The nanobody studied here covers a partly helical surface of a DUF2087 domain-containing protein from Fundicoccus ignavus, reaching from the N-terminus, across an inner helix and the following loop, to the C-terminal region. All structures and outcomes are computed, so every statement about binding rests on a prediction rather than a measurement.

Target sequence: MKRIERYFKEGKLTVFPRKEKNKLDVLQYFVQLIESKGEGPFTEKEINAIISDVYGDYSTIRRALVDYGYLLRDDYGAAYRLNDAMAKTEE

Starting binder: EVQLVESGGGLVQAGESLRLSCAASGSLEDFNSLGWYRQPPGKQREGVAAILSFGNTDYAESVKGRFAISKANAKNTVYLQMNSLRPEDTAVYYCKVRVGLRSYWGQGTQVTVSS

Here is the predicted structure of the unmutated complex.
């Protein structure tokens, strides 16, 4: 978590890292932000607005969230939902 | 695997305060996010408050200035201080944490605010 602080200034992402490990850490921050708004579903416009408060190239972030499986898109209306697999207590 | 247990709910009158607690079975520092959610009667579960990666907080507009989220890492516990409660705050309140793609929810605690 602390290693991504250098990519942020005053809550804004200044650069989207190219190295996968750093990229995934940044993406998890956006997951946290979307999650804080509710369970969804979200429209594409809503997702874009949430992301754009932190980083102007919201389409790059949104596509990465989908590609890495953090965000799921509905076939019918481009409705978005976090990939939120409920975990059972360890058996 | 993470177990979460909420406590502190109850019946109160409008204008009163409650403090909810969420005890976690693991270290809070291992979680990607910590948050409180609520499900009002007959409505979808909605976000209330969250602690994000940099220690910054995010609140629903309806609770800003009245609710405060906090944590005590030494006790593995997340708190929600709810002040100036209103009848519309009536809901089951859930604690949630995230580790990667996995979310863990508590069982919920009922908060009822009478006028």
């Amino acid at each position: 978590m602390k290693r991504i602080e250098r990519y942020f200034k005053e809550g804004k992402l200044t650069v989207f890292p190219r190295k996968e490990k750093n990229k995934l850490d940044v993406l998890q921050y956006f997951v946290q932000l979307i999650e804080s708004k509710g369970e969804g579903p979200f429209t594409e416009k809503e997702i874009n607005a949430i992301i754009s408060d932190v980083y102007g190239d919201y389409s790059t972030i949104r596509r990465a969230l989908v590609d890495y499986g953090y965000l799921l898109r509905d076939d019918y209306g481009a409705a978005y939902r976090l990939n939120d697999a409920m975990a059972k207590t360890e058996e | 695997e993470v177990q979460l247990v909420e406590s502190g709910g109850g019946l109160v009158q409008a204008g009163e305060s409650l403090r909810l607690s969420c005890a976690a079975s693991g270290s809070l520092e291992d979680f990607n996010s910590l948050g409180w959610y609520r499900q009002p009667p007959g409505k979808q579960r909605e976000g209330v408050a969250a602690i994000l990666s940099f220690g910054n907080t995010d609140y629903a507009e309806s609770v800003k200035g009245r609710f405060a989220i906090s944590k005590a890492n030494a006790k593995n516990t997340v708190y929600l201080q709810m002040n100036s409660l209103r009848p519309e705050d009536t809901a089951v309140y859930y604690c949630k944490v995230r580790v990667g793609l996995r979310s863990y929810w508590g069982q919920g605690t009922q908060v009822t605010v009478s006028s």

Numbering is sequential along each chain rather than by an antibody scheme. Edits always refer to the binder, and the starting design is the first incumbent.

Applied to this binder, S53->N+L101->I+Y104->S is predicted to be detrimental to binding. The candidate cannot be placed reliably, so only the old contacts are known. In CDR2, S53 hydrogen-bonds to target Q32, while in CDR3, L101 and Y104 rest against target Y70 and A87. Reshaping or shrinking these side chains may loosen their fit.

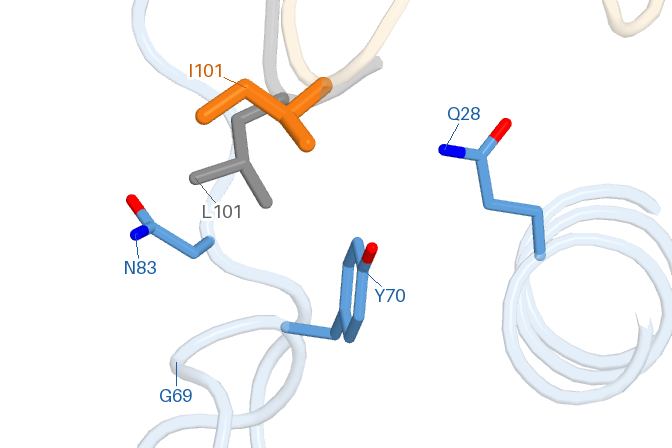
L101->I overlaid on the incumbent's pose near target Q28, Y70 and N83, with the old side chain gray, the new one orange and target residues blue. Dashes in these pictures mark polar contacts in a single prediction; some don't hold up in repeat predictions, and the text doesn't count them.

The binder bearing N32->Y+F54->H+L101->Y is expected to engage the target less tightly than the incumbent does. Its position is uncertain. N32 in CDR1 hydrogen-bonds to target Q28 and Q32, and F54 in CDR2 lies against target I4, E5, F8 and Y29. A more polar histidine plausibly suits that largely hydrophobic patch less well.

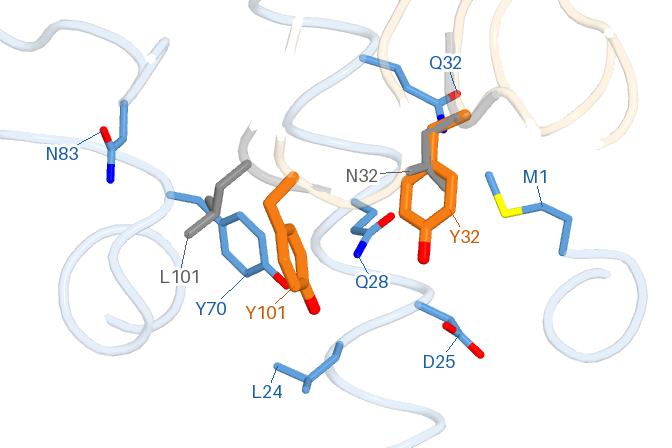
L101->Y and N32->Y overlaid on the incumbent's pose near target M1, Q28, Q32 and Y70.

If N32->T+A50->I+R98->H is made, the binder is predicted to bind worse. No dependable complex emerges. R98 in CDR3 forms salt bridges with target E35 and D84, which the shorter, mostly neutral histidine is unlikely to keep. Isoleucine also adds bulk where A50 only grazes target S36.

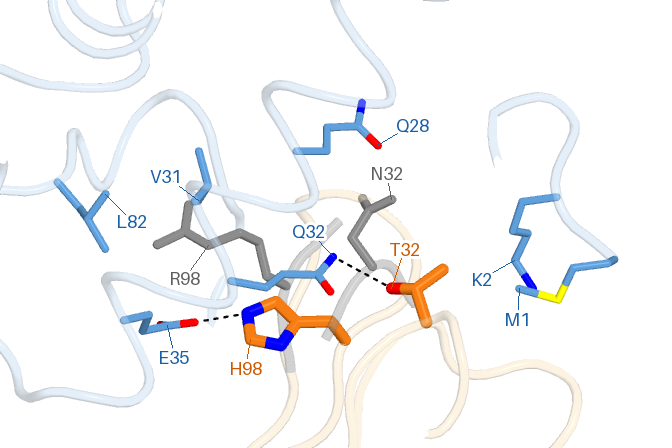
R98->H and N32->T near target Q28, V31, Q32 and E35.

After R98->I+Y104->W, predicted binding deteriorates. The arrangement is unresolved, but isoleucine cannot replace the charge that R98 offers target E35 and D84. Tryptophan also enlarges the ring beside target A87.

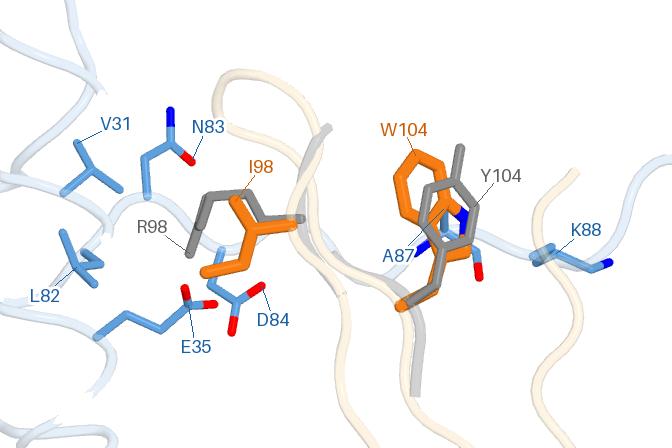
R98->I and Y104->W overlaid on the incumbent's pose near target E35, D84 and A87.

For the S33->N+D58->G+Y104->F variant, binding probably weakens, and the model finds no convincing placement. S33 in CDR1 hydrogen-bonds to target E35, and D58 in CDR2 bonds to target S36 and pairs with K37. Glycine removes that side chain entirely, one possible source of the loss.

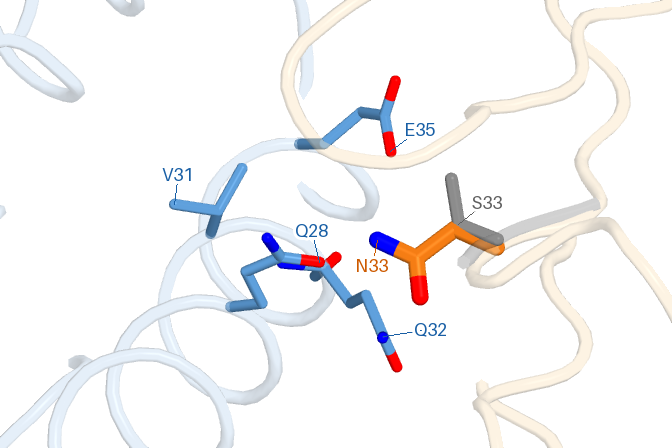
S33->N overlaid on the incumbent's pose near target Q32 and E35.

Applied to the starting design, N32->D+S53->P+D58->T is predicted to be beneficial, and this candidate becomes the incumbent. The binder shifts on the target. P53 gives up serine's hydrogen bonds to target Q32 but nestles against M1, Y29 and Q32, and F54 now also reaches target M1. D32 contacts the target only lightly, while T58 replaces the salt bridge to target K37 with a hydrogen bond. Proline's nonpolar ring may fill the site and stiffen CDR2, although its contribution is not isolated.

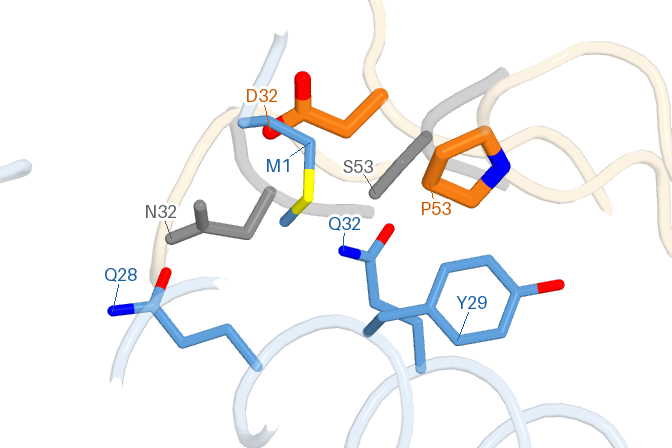
S53->P and N32->D near target M1, Q28, Y29 and Q32.

The binder bearing F54->P+N56->R is expected to engage the target far less tightly than the incumbent does. It has no trustworthy pose. Proline cannot span the surface that F54 covers, from target M1 to F8 and Y29, and a long, charged arginine replaces the CDR2 asparagine that hydrogen-bonds to target Y29.

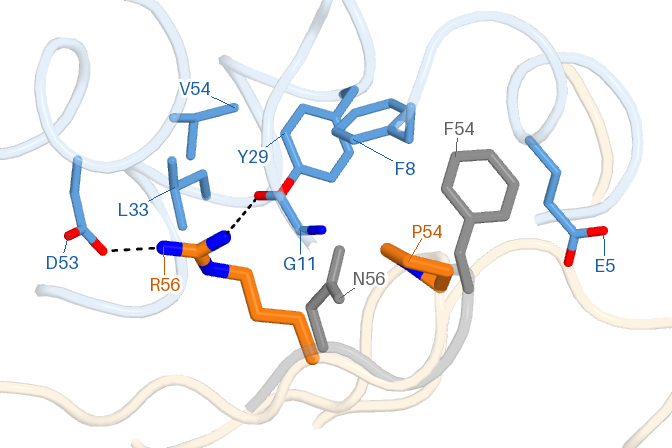
F54->P and N56->R near target E5, F8, G11 and Y29.

If L52->F+F54->Y+S103->T is made, the binder is predicted to bind much worse. Its placement is again doubtful. L52 in CDR2 fits against target Y29, Q32 and L33, where a ring may be too large, and tyrosine brings a hydroxyl to the nonpolar patch under F54. S103 in CDR3 has only marginal contact with target E35.

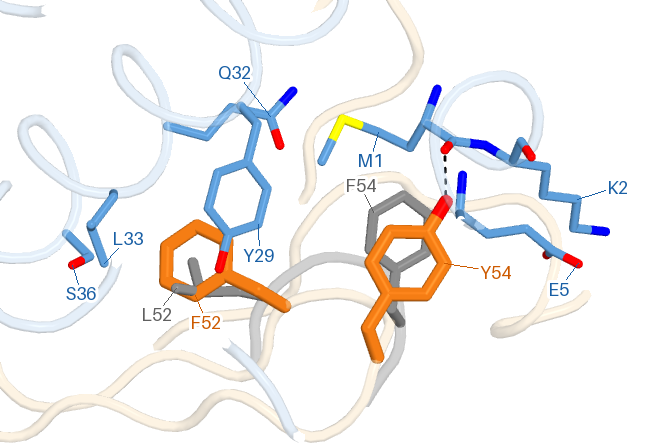
F54->Y and L52->F near target M1, E5, Y29, Q32 and L33.

After L52->E+G100->M, modelled binding deteriorates sharply, with no clear docking position. Glutamate would set a charge against target Y29 and L33, which is probably costly. G100 has no consistent target contact, though replacing it could restrict the shape of CDR3.

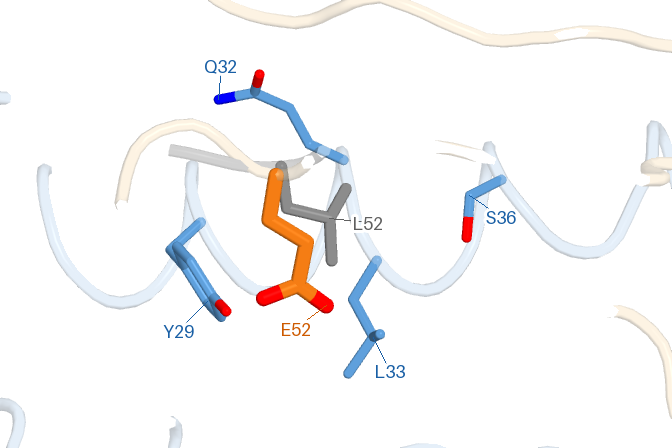
L52->E overlaid on the incumbent's pose near target Y29, Q32 and L33.

For the D32->W+T58->V+K96->G variant, binding probably persists about unchanged, and the incumbent stays. W32 lies against target M1, Q28 and Q32 more fully than aspartate does. However, V58 loses the hydrogen bond to target K37, G96 in CDR3 loses the salt bridge to target E35, and framework Y37 releases the E35 backbone. The added packing may offset the lost polar contacts.

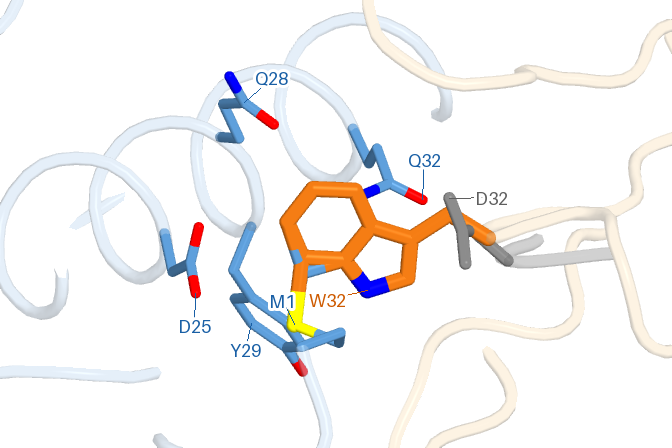
D32->W near target M1, Q28, Y29 and Q32.

Applied to the incumbent, L101->R+S103->N is predicted to favor binding, and both edits are carried forward. L101 only brushes the target's C-terminal tail, whereas R101 forms a salt bridge with target E90 and a backbone-to-backbone hydrogen bond with K88. N103 turns a faint contact with target E35 into a hydrogen bond. Both supply hydrogen-bond donors to acidic residues, so either could account for the gain.

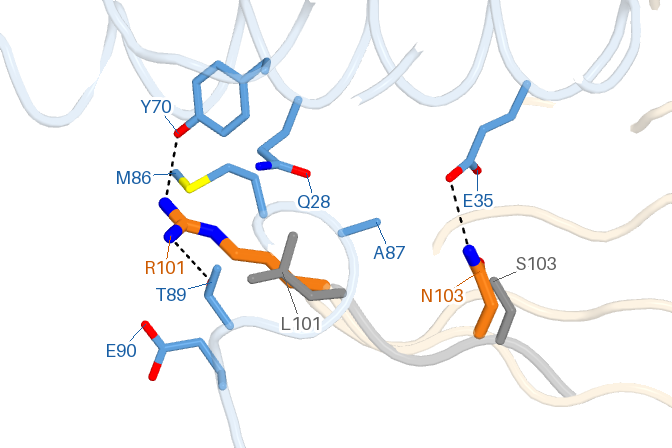
L101->R and S103->N near target E35, M86, T89 and E90.

The binder bearing F54->L+R98->Q is expected to hold the target far less tightly than the incumbent does. L54 still meets target E5, F8 and Y29 but no longer reaches M1 or I4. Q98 hydrogen-bonds to target Q32, yet lacks arginine's salt bridge to E35 and its bond to Q28. Reduced nonpolar coverage and the missing charge are both plausible causes.

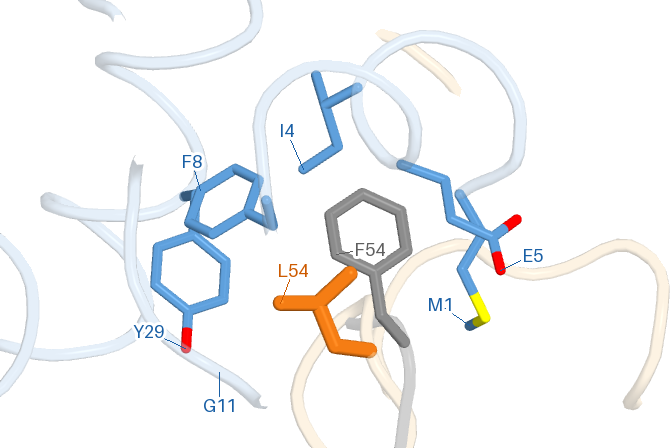
F54->L near target M1, I4, E5, F8 and Y29.

If A50->L+R98->G+R101->K is made, the binder is predicted to bind far worse. The complex is poorly defined. Glycine removes the side chain with which R98 engages target Q28, Q32 and E35, and leucine may crowd target S36. Lysine keeps the positive charge that pairs with target E90, making it the mildest change chemically.

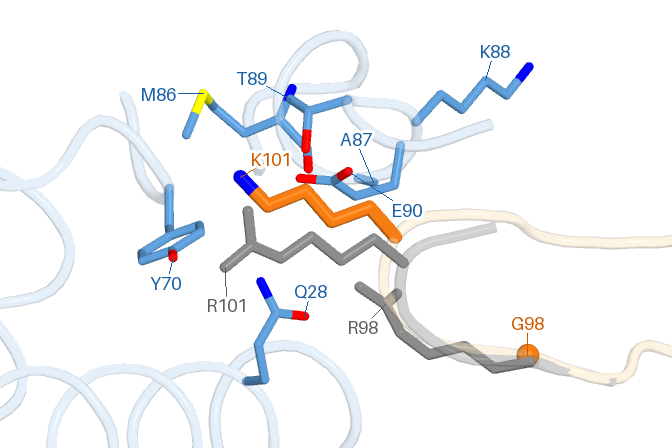
R101->K and R98->G overlaid on the incumbent's pose near target Q28, K88 and E90.

After L52->Y+Y59->F+R98->L, computed binding falls steeply, and no pose is credible. Tyrosine may overfill the leucine site at target Y29, Q32 and L33, while L98 cannot pair with target E35. Y59 in CDR2 only skims target K37, so its contacts explain little.

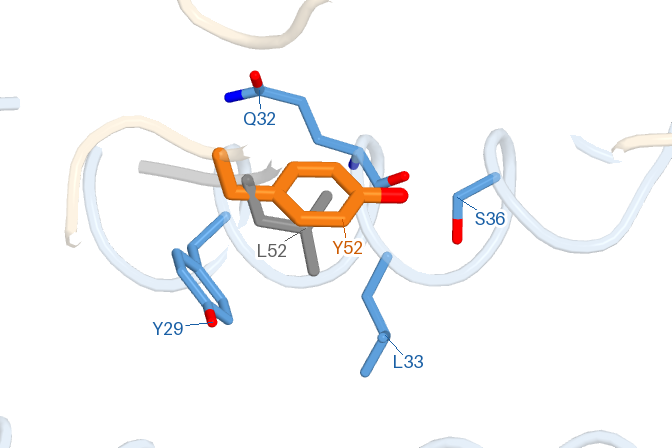
L52->Y overlaid on the incumbent's pose near target Y29, Q32, L33 and S36.

For the L52->Y+R101->F variant, binding probably deteriorates greatly. This candidate also lacks a reliable placement. R98 is intact here, which strengthens the suspicion that a ring is unsuitable at binder position 52, but phenylalanine also removes the charge facing target E90.

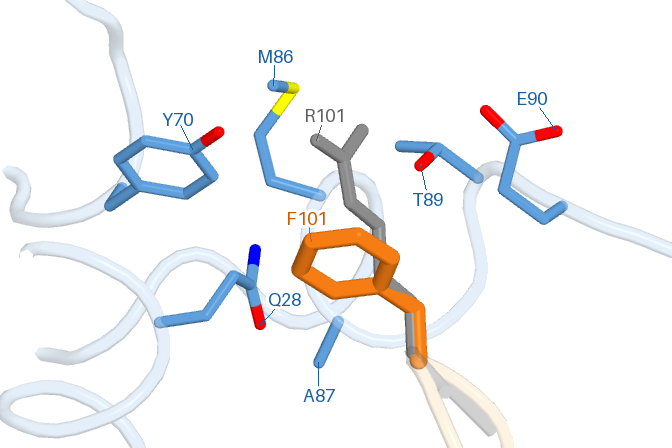
R101->F overlaid on the incumbent's pose near target M86, T89 and E90.

Applied to the incumbent, S33->L+N56->L+N103->S is predicted to strengthen binding, and this candidate takes its place. Binder L33 exchanges serine's hydrogen bond to target Q32 for packing against E35 and S36. L56 likewise lies against target Y29 instead of hydrogen-bonding to it. Restoring S103 gives up the bond to target E35. Elsewhere, binder Q44, P53 and F54 gain hydrogen bonds involving backbone atoms, with target G40, Y29 and G11 respectively. Greater nonpolar burial and closer seating may together outweigh the lost side-chain bonds.

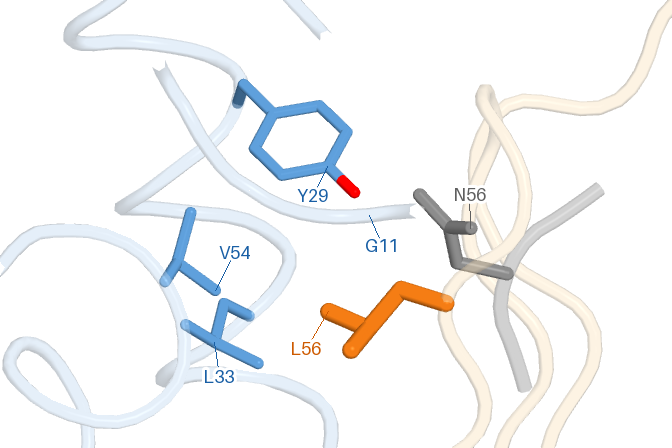
N56->L near target G11, Y29, L33 and V54.

The binder bearing D30->K+L33->Q is expected to engage the target much less tightly than the incumbent does. D30 in CDR1 forms a salt bridge with target K2, whereas K30 carries the same charge as that lysine and makes no lasting contact. Binder Q33 only grazes the helix that leucine rests against, and R98 loses its salt bridge to target E35. New hydrogen bonds from binder Y37 to target E35 and from T58 to S36 apparently do not compensate.

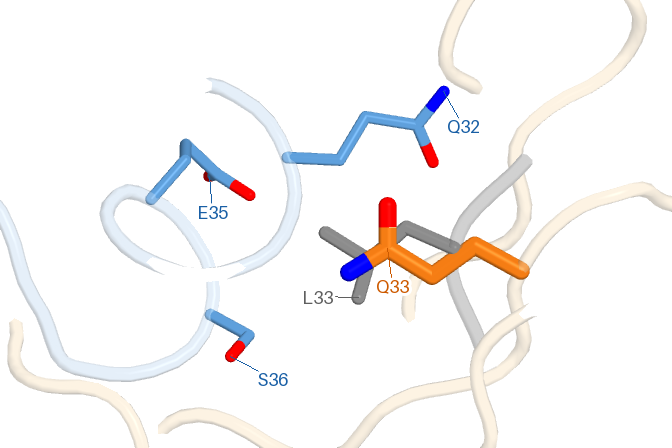
L33->Q near target Q32, E35 and S36.

If L33->I+L52->D+L56->V is made, the binder is predicted to bind far worse, and its position cannot be established. Aspartate, like glutamate earlier, would put a charge against target Y29 and L33. The beta-branched isoleucine and valine may also fit target E35, S36 and Y29 less well than the leucines do.

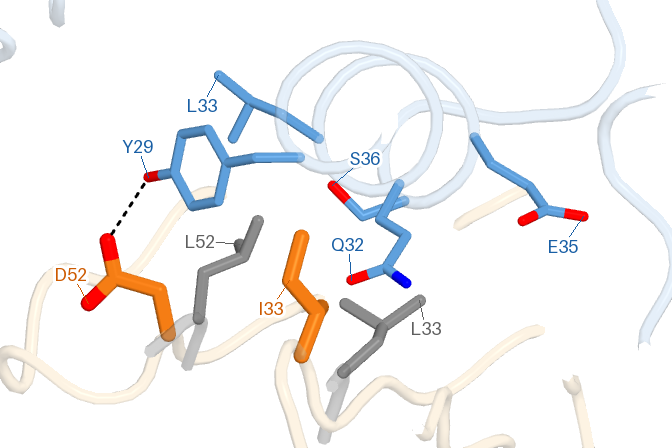
L33->I and L52->D near target Y29, Q32, L33, E35 and S36.

The best design overall carries N32->D+S33->L+S53->P+N56->L+D58->T+L101->R relative to the start. It is predicted to bind far better than the starting design, with a confidently modelled interface.

Final binder: EVQLVESGGGLVQAGESLRLSCAASGSLEDFDLLGWYRQPPGKQREGVAAILPFGLTTYAESVKGRFAISKANAKNTVYLQMNSLRPEDTAVYYCKVRVGRRSYWGQGTQVTVSS

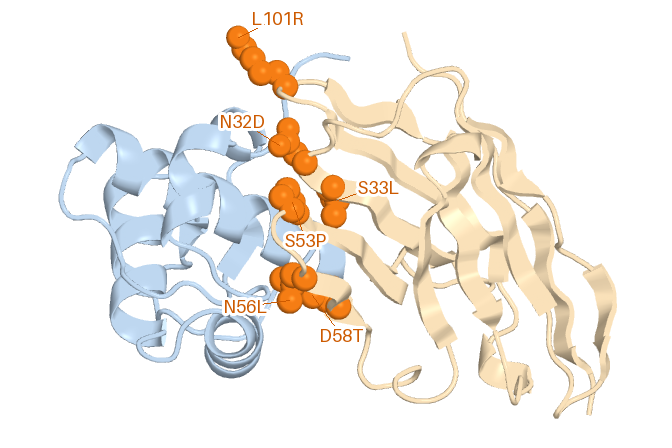
The whole final complex, with the target pale blue, the binder pale orange and side chains that differ from the start as orange spheres.

Every candidate combines edits, so preferences at single positions remain inferences. The predictions favor a nonpolar CDR2 over target M1, I4, F8, Y29 and L33, with leucine at binder position 52, proline at 53, phenylalanine at 54 and leucine at 56. They also favor leucine at binder position 33, against target E35 and S36.

Around this core, the predictions favor complementary charges, chiefly binder R98 at target E35 and binder D30 at target K2. Arginine is also preferred at binder position 101 near the acidic tail, although in the final model it only rests against target T89. Framework Y37, Q44 and G47 hydrogen-bond to the target backbone, and R45 pairs with target E39. Binder positions 32, 58, 96 and 103 appear more tolerant. The changes to avoid, each seen only in candidates with weaker predicted binding, are a ring or an acid at binder position 52, any tested replacement of F54 or R98, and charge reversal at position 30.